# Side-chain replacements in a nanobody against a DUF6314 protein

A tryptophan at the end of a loop rich in glycine and serine marked the binding site on the target, a DUF6314 domain-containing protein from Kushneria. The site also held hydrophobic strand residues and a pair of adjacent arginines. All structures and binding outcomes described here were computed, not measured.

Target sequence: MRTIASMEFHSRPGPGSHSGWAGRGQGKVDVESTQTPSGEIILRFHEQGRFTADETAGRAIPFNNVYRWTFLEDRLSLHHERRGIEEAVWLFDLIHDEHSSGLISAHPHPCGKDSYHACLKHDEYGLEMEWTIIGPVKNEHLHYRYYTHRN

Starting nanobody: QVQLVESGGGLAQAGGSLRLSCAASGRDIDDFTMAWFRQPPGKEREFVAAGRWSGDRTYYADSVKGRFTISRDNAKNTVYLQMNSLKPEDTAVYYCAAYSAIPPIFPAEYDYWGQGTQVTVSS

Predicted structure:
């Protein structure tokens, strides 16, 4: 994860998604490494790129996100920090998936009225992550690829 | 950086109409889901309406469906809320908001908010 340098994702929202668009995003990842006072490793993925929705005939929209990955003894904790550390939002923890060699979100995590599912796999090219988010105004299905090279 | 400024609030009688405007500056509203929220007296802020780029995908709270219409004019970088058949329960401060999270993985966190405009509906 420390050597990740780029990412891409594919968004295919289902019915009822208010803000999801079918399309593809790509961008750079700058990884910032720090530690907690107790020595736990923190990686911050600073993601910046452009998203092209299928329905806009190629109009690109800039995005940025900050994901904080905290390495704990038995799990990987994920927070969203787009608005800084003081407004960080815990999303879920990833634990060993007993049905694969990857990680899976520990139980469907309710965040407000939304339910989050995710899995993470490592391969020879980097990381692959899948998200499913279901809620009153969400029906989001996302496939991420993280690479160790810039595209 | 985006700034949002609401206008068009005021006093109306039950059954009447008002049209709110939200003028945006700094970036084009085409980059956002634009939304209206309201805060009734003594209550928490609640969702009213949202629209995406073209306005073809619009969403309404059940309490306002058929009475309120969200629209936009991209040339003026402005979003509107047409409020018809007003009721006393529509009395609130109305806020314009812009949502730019891509992808929308995260809890809904509207990035930019206006200062609000008061709507008062008398019986």
């Amino acid at each position: 994860m420390r050597t990740i340098a780029s990412m891409e994702f594919h968004s295919r929202p289902g019915p009822g998604s208010h803000s999801g668009w079918a399309g593809r995003g790509q961008g750079k990842v700058d990884v910032e490494s720090t530690q907690t006072p107790s020595g736990e490793i923190i990686l911050r993925f600073h993601e910046q790129g452009r998203f092209t929705a299928d329905e806009t005939a190629g109009r690109a929209i800039p995005f940025n996100n900050v994901y904080r990955w905290t390495f704990l003894e038995d799990r990987l904790s994920l927070h969203h920090e787009r608005r800084g550390i003081e407004e960080a939002v815990w999303l879920f923890d990833l634990i060993h998936d007993e049905h694969s060699s990857g990680l899976i979100s520990a139980h469907p995590h309710p965040c407000g009225k939304d339910s989050y599912h995710a899995c993470l796999k490592h391969d020879e090219y980097g990381l692959e992550m899948e998200w499913t988010i279901i809620g009153p105004v969400k029906n989001e299905h996302l496939h991420y690829r993280y690479y160790t090279h810039r595209n | 950086q985006v700034q949002l400024v609401e206008s068009g609030g005021g006093l109306a009688q039950a059954g009447g109409s008002l049209r709110l405007s939200c003028a945006a500056s700094g970036r084009d509203i085409d980059d956002f889901t634009m939304a209206w929220f309201r805060q009734p007296p003594g209550k928490e802020r609640e969702f009213v309406a949202a629209g995406r780029w073209s306005g073809d995908r619009t969403y309404y709270a059940d309490s306002v469906k058929g009475r309120f219409t969200i629209s936009r004019d991209n040339a003026k970088n402005t979003v509107y809320l047409q409020m018809n058949s007003l009721k006393p329960e529509d009395t609130a401060v109305y806020y314009c908001a812009a949502y730019s999270a891509i992808p929308p993985i995260f809890p809904a966190e509207y990035d930019y908010w206006g200062q609000g405009t008061q709507v008062t509906v008398s019986s």

Residues were numbered sequentially along each chain, not by an antibody convention. The nanobody's CDR3 loop supplied much of the starting interface, laying Ile102 through Pro107 against the target while Asp111 paired with the target's Arg82 and Arg83. Each step altered the best design so far, called the incumbent.

## Step 1: Tyr59→Phe

With Tyr59→Phe in CDR2, predicted binding was on par with the incumbent's. Tyrosine had hydrogen-bonded to the backbone of the target's Ser17 and rested against His18. Phenylalanine, lacking the hydroxyl, lost that bond but lay against both residues, suggesting that the hydroxyl was dispensable. The starting design remained the incumbent.

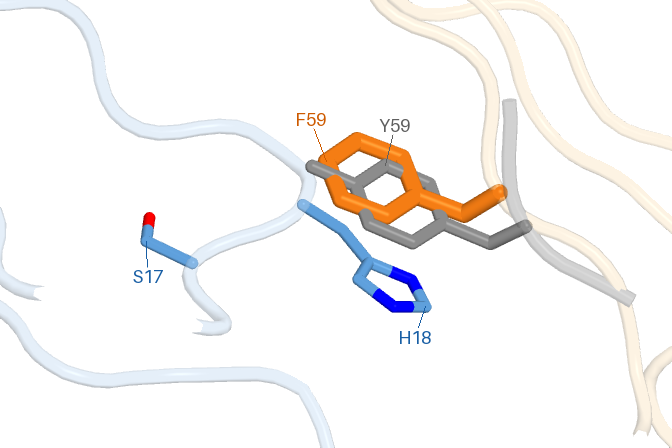
Tyr59→Phe beside the target's Ser17 and His18, with the old side chain gray, the new one orange and target residues blue. These views use one predicted model apiece and draw its polar contacts as dashes; some don't hold up in repeat predictions, and the text doesn't count them.

## Step 2: Tyr110→Asn

In the CDR3 variant Tyr110→Asn, modelled recognition of the target was poorer, and the replacement was dropped. Tyr110 had hydrogen-bonded to the target's Arg83 through its backbone, which asparagine shares, so that contact did not explain the loss. The variant could not be placed reliably; perhaps the ring had supported the loop's shape.

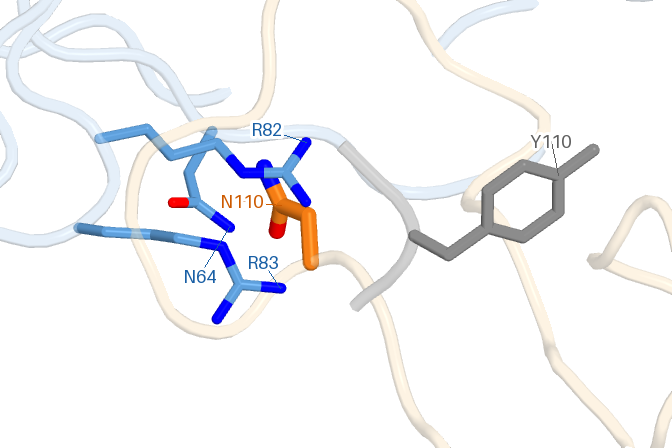
Tyr110→Asn, overlaid on the earlier design's pose, with the target's Asn64, Arg82 and Arg83.

## Step 3: Ile102→Met, Ile105→Phe and Glu109→Asp

Together, these CDR3 replacements were predicted to bind worse than the incumbent and were discarded. Ile102 had nestled against the target's Phe51, Ile61 and Phe63, and Ile105 against Trp131 and Ile133, while Glu109 only grazed the target. No dependable pose emerged. The new hydrophobic shapes may have fitted poorly, but no single replacement could be blamed.

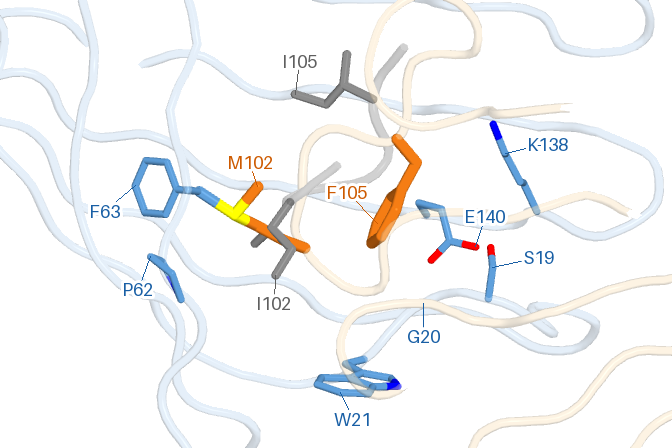
Ile105→Phe and Ile102→Met, with target residues including Trp21, Phe63 and Lys138.

## Step 4: Thr33→Ile

For predicted binding, Thr33→Ile in CDR1 was inconsequential, and threonine stayed. It had only brushed the target's His18 and Ser19, whereas the larger isoleucine pressed against Ser19. Elsewhere, the binder's Phe106 gained contact with the target's Arg83, while Asp111 lost its backbone hydrogen bond to that arginine, possibly an even trade.

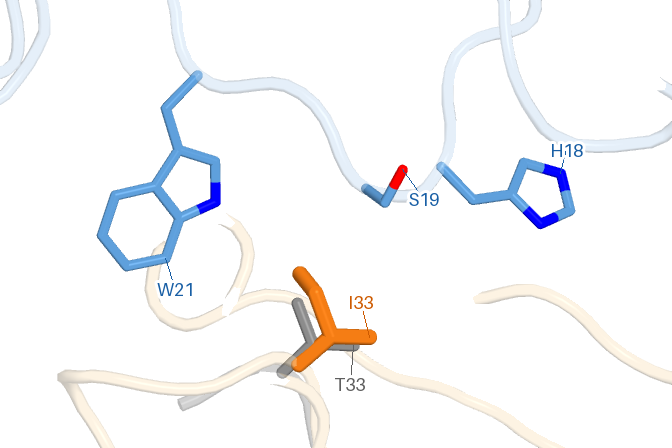
Thr33→Ile with the target's His18, Ser19 and Trp21.

## Step 5: Phe106→Gly

If tested, Phe106→Gly in CDR3 would be expected to come out far ahead of the incumbent. Phenylalanine had leaned on the target's His80 and made a backbone hydrogen bond to Lys138. Glycine kept that bond and took over one to the target's Tyr116 from the binder's Ile105, while the backbone of the binder's Pro104 also reached Lys138.

Glycine needs little room and permits backbone angles that other residues resist, so it probably let the loop settle closer to these polar groups. The variant became the incumbent.

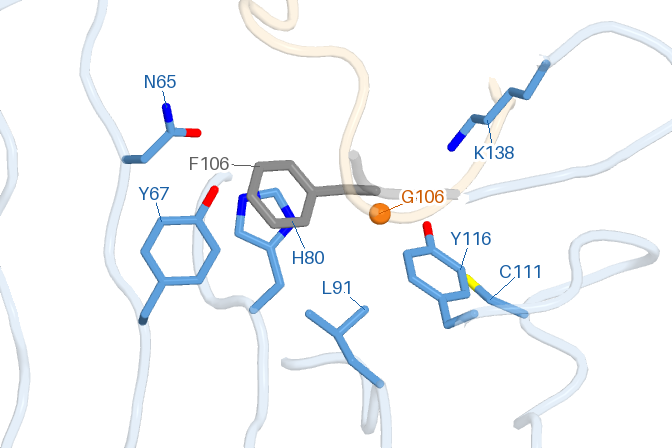
Phe106→Gly among target residues including His80, Tyr116 and Lys138.

## Step 6: Ala101→Gly

The computed affinity with Ala101→Gly in CDR3 roughly equalled the incumbent's, so alanine was retained. Its methyl group had touched the target's Arg82, whereas glycine merely skimmed Ser19 and Trp21. The binder's Tyr110 regained a backbone hydrogen bond to the target's Arg83, and Pro103 lost contact with the target's Tyr144. The methyl group apparently contributed little overall.

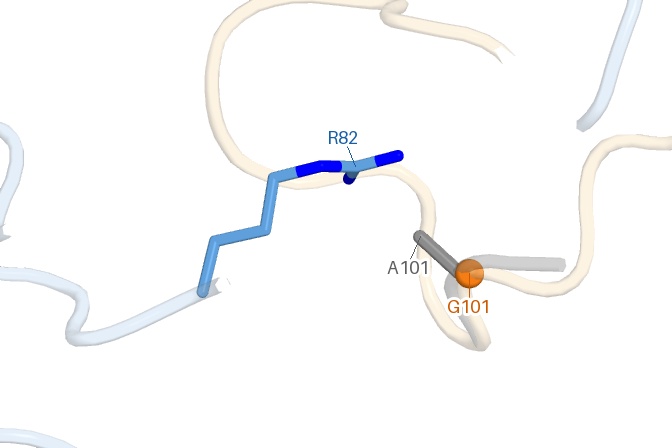
Ala101→Gly with the target's Arg82.

## Step 7: Tyr59→Glu and Asp111→Tyr

With Tyr59→Glu in CDR2 and Asp111→Tyr in CDR3, predicted binding was far looser, and the pair was rejected. Tyr59 had covered the target's Gly16, Ser17 and His18, and Asp111 had formed salt bridges with Arg82 and Arg83. The variant had no trustworthy pose. Losing either the ring or the charge pairing could have contributed.

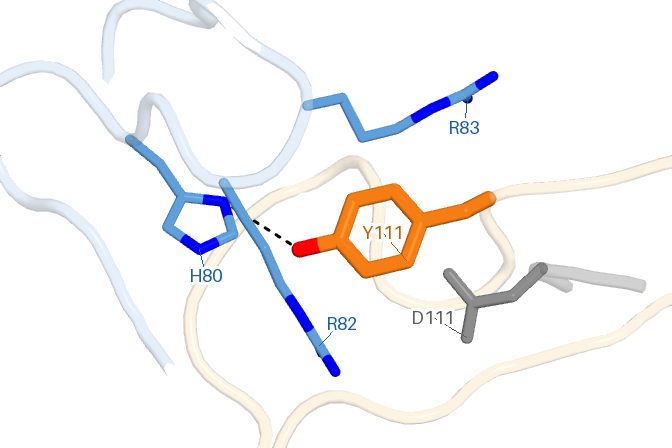
Asp111→Tyr with the target's His80, Arg82 and Arg83.

## Step 8: Ile105→Pro

In the CDR3 variant Ile105→Pro, modelled recognition was far poorer, and isoleucine was kept. In the incumbent it lay against the target's Tyr67, Trp131 and Leu142 and made a backbone hydrogen bond to His80. Proline has less hydrophobic reach, lacks an amide hydrogen and restricts the backbone. Any of these might have mattered, but the pose was too uncertain to tell.

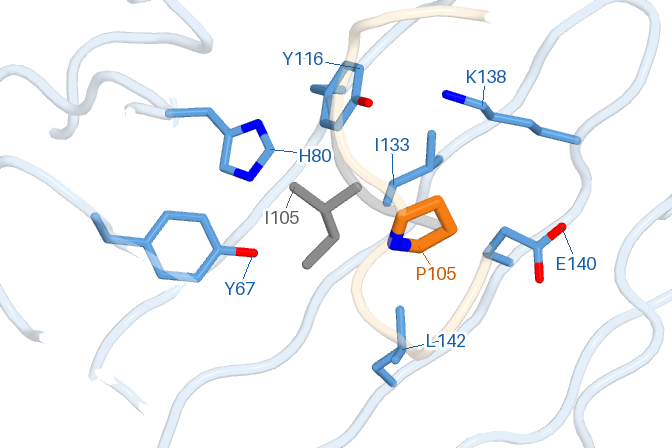
Ile105→Pro among target residues including Tyr67, His80 and Leu142.

## Step 9: Tyr59→Glu

Alone, Tyr59→Glu was predicted to be worse than the incumbent and was set aside. Glutamate still touched the target's Gly16 and His18 but lost tyrosine's packing and hydrogen bond at Ser17. A flexible, charged chain probably covered this loop less well than a flat ring. The penalty was smaller than in step 7, implying that Asp111→Tyr had added to the damage there.

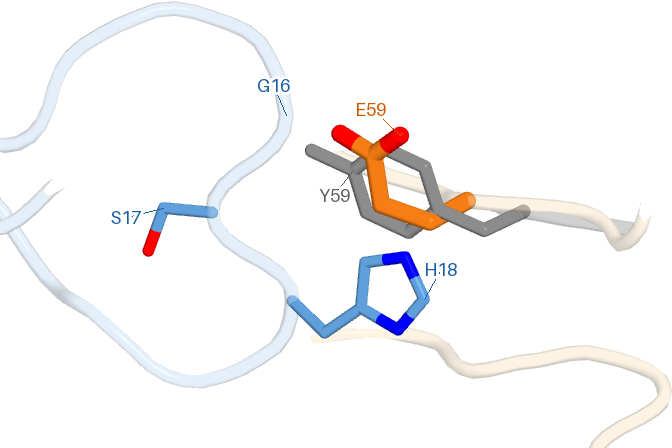
Tyr59→Glu with the target's Gly16, Ser17 and His18.

## Step 10: Trp53→Arg, Pro107→Ser and Ala108→Asp

For predicted binding, Trp53→Arg in CDR2 with Pro107→Ser and Ala108→Asp in CDR3 was beneficial, and all three entered the incumbent. Arg53 preserved tryptophan's contact with the target's Trp21 and exchanged Ala53 and Thr56 for Ile61, though it approached the like-charged Arg59. Ser107 largely gave up proline's contact with the target's Val89.

Where alanine had scarcely reached the target, Asp108 met Val137 and formed a salt bridge with Lys138, despite the target's negative Asp114 nearby. That bridge was a plausible source of the gain, but no replacement was tested separately.

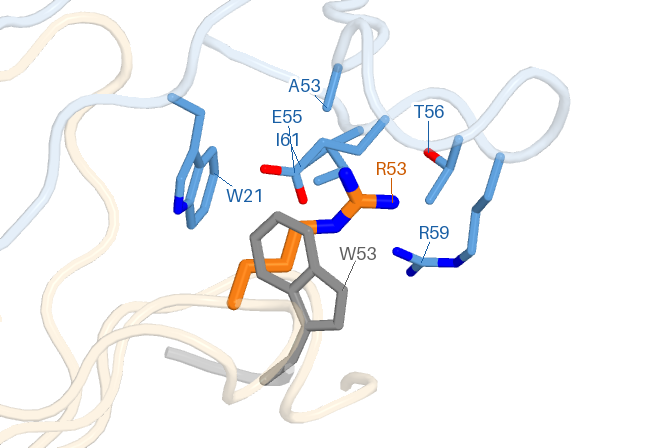
Trp53→Arg among target residues including Trp21, Glu55, Arg59 and Ile61.

## Step 11: Tyr59→Pro, Ala101→Pro and Ser107→Arg

This combination would be expected to finish far behind the incumbent in a binding test, and it was abandoned. In CDR2, Pro59 retained only His18 of tyrosine's target partners. In CDR3, Pro101 still touched the target's Arg82, and Arg107 lay against Val89, which serine had only grazed. The binder's Arg57 gained hydrogen bonds to the target backbone, but Arg53 left the target's Trp21 and Ile61. The prolines may have distorted their loops.

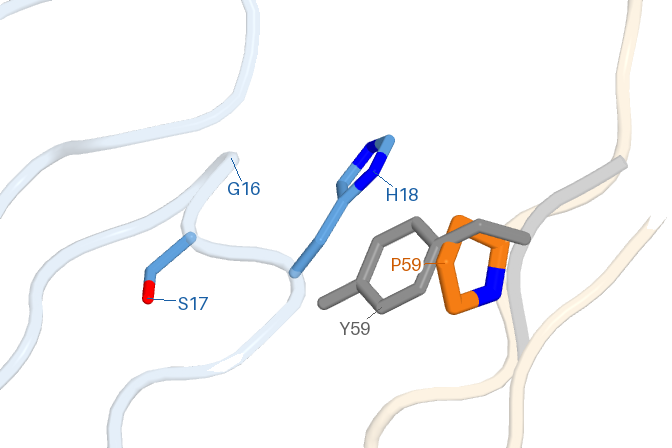
Tyr59→Pro with the target's Gly16, Ser17 and His18.

## Step 12: Ala101→Pro

The predicted affinity with Ala101→Pro alone trailed far behind the incumbent's, which was enough to account for step 11. The residue's contact shifted from the target's Arg82 to Ser19, and the binder's Thr33 and Pro104 lost their interactions with Ser19. Since glycine had been tolerated here, proline's rigidity or bulk was the likely problem. Alanine stayed.

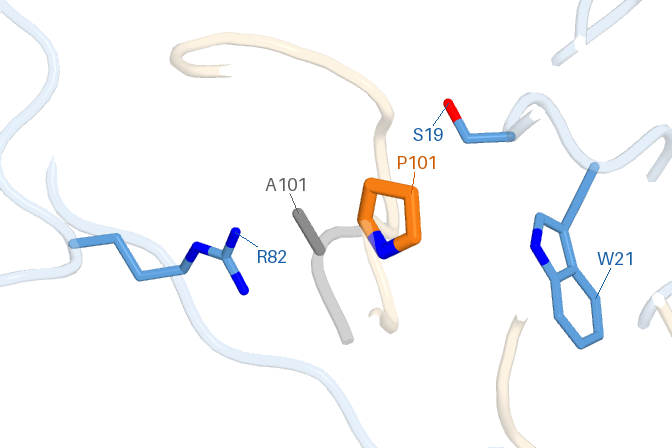
Ala101→Pro with the target's Ser19, Trp21 and Arg82.

## Step 13: Tyr59→Phe

On the current background, Tyr59→Phe gave tighter predicted binding and was adopted. Phenylalanine covered the target's Gly16, Ser17 and His18 as tyrosine had, without the hydrogen bond to Ser17, and the binder's Arg53 lost contact with the target's Ile61. These contacts did not explain the gain. The same replacement had been neutral in step 1, so its value apparently depended on the intervening changes.

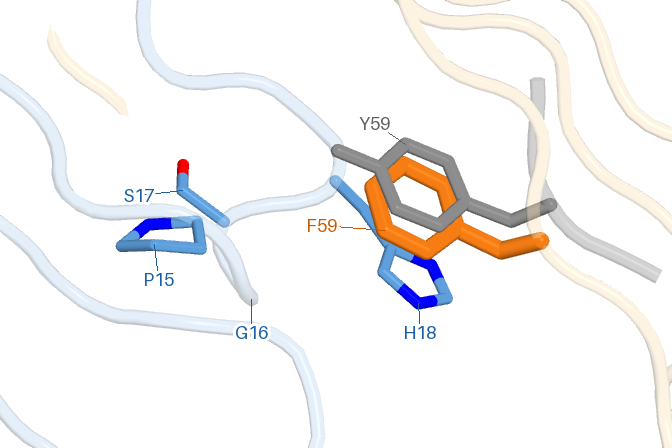
Tyr59→Phe with the target's Pro15, Gly16, Ser17 and His18.

## Step 14: Ala50→Gly and Ala101→Gly

With Ala50→Gly in CDR2 and Ala101→Gly in CDR3, modelled recognition improved, and the variant became the incumbent. Position 50 lost its faint contact with the target's His18, and position 101 eased away from Arg82, while the binder's Ile105 gained packing against the target's His80. Added room or flexibility may have helped the loops settle. Neither glycine could be credited alone, and Ala101→Gly had been neutral on an earlier background.

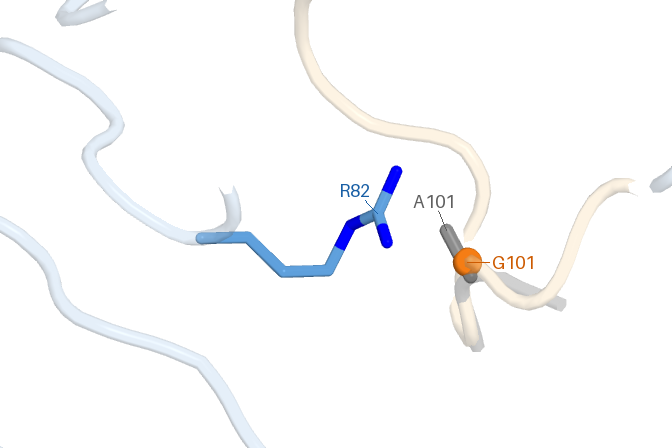
Ala101→Gly beside the target's Arg82.

## Step 15: Asp111→Pro

Asp111→Pro in CDR3 was predicted to be far worse than the incumbent and was rejected. Aspartate's salt bridges to the target's Arg82 and Arg83 gave way to a glancing contact with Arg83, and the binder's Ser100 lost its hydrogen bond to Arg82. Together with step 7, this suggested that the arginines needed a negative partner, although proline may also have strained the backbone.

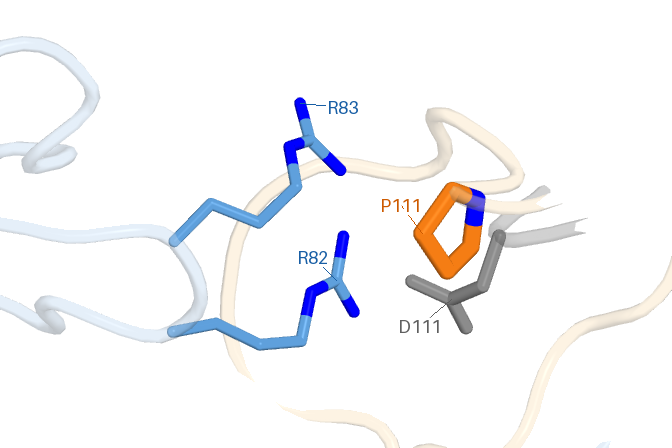
Asp111→Pro with the target's Arg82 and Arg83.

## Step 16: Arg57→Ser and Ser107→Ala

For predicted binding, Arg57→Ser in CDR2 with Ser107→Ala in CDR3 was harmful, and neither was kept. Position 57 had no persistent target contact before or after, and position 107 went from brushing the target's Arg83 and Val89 to brushing Val89 alone. The binder's Phe59, however, lost the target's Gly16 and Ser17, suggesting an indirect effect that could not be assigned to either replacement.

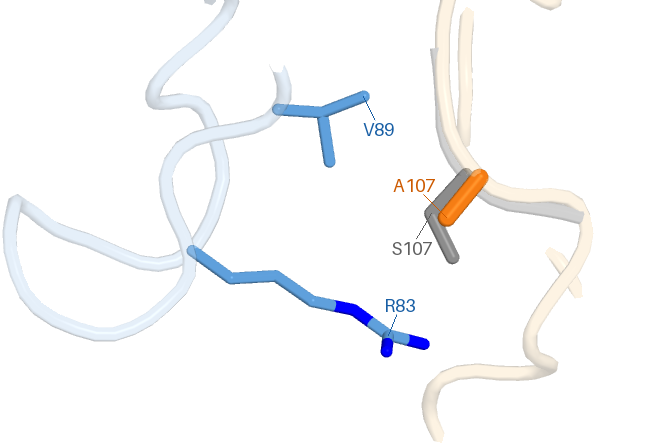
Ser107→Ala with the target's Arg83 and Val89.

## The resulting design and what the target favored

The best design was the incumbent from step 14, carrying Ala50→Gly, Trp53→Arg, Tyr59→Phe, Ala101→Gly, Phe106→Gly, Pro107→Ser and Ala108→Asp. It was predicted to bind far better than the starting nanobody, with a confidently modelled interface.

Final nanobody: QVQLVESGGGLAQAGGSLRLSCAASGRDIDDFTMAWFRQPPGKEREFVAGGRRSGDRTFYADSVKGRFTISRDNAKNTVYLQMNSLKPEDTAVYYCAAYSGIPPIGSDEYDYWGQGTQVTVSS

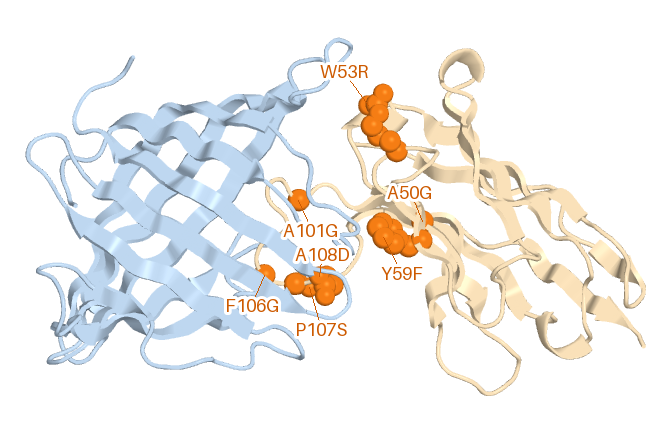
The final complex, with the target pale blue, the binder pale orange and side chains that differ from the start as orange spheres.

The predictions favored a hydrophobic CDR3 core, with Ile102 against the target's Phe51, Ile61 and Phe63, Pro103 against Phe9 and Leu142, and Ile105 against Tyr67, Leu91 and Trp131. Beside it, glycine at 106 gave the largest predicted gain, with its backbone bonded to the target's Tyr116 and Lys138. In CDR2, an aromatic ring at 59, preferably phenylalanine in the later background, suited the target's Gly16–His18 stretch.

Around this core, the models favored acidic binder residues facing basic target residues, most clearly Asp111 opposite Arg82 and Arg83. Asp28 and Asp31 paired with the target's Arg59 but were never varied. Asp108 opposite the target's Lys138, Arg53 by its Trp21 and Glu55, Ser107 and Gly50 were supported only in combinations, and position 101 suited alanine or glycine. The predictions argued against proline at 101, 105 or 111, glutamate at 59, asparagine at 110, and leaving the target's arginine pair without an acidic partner.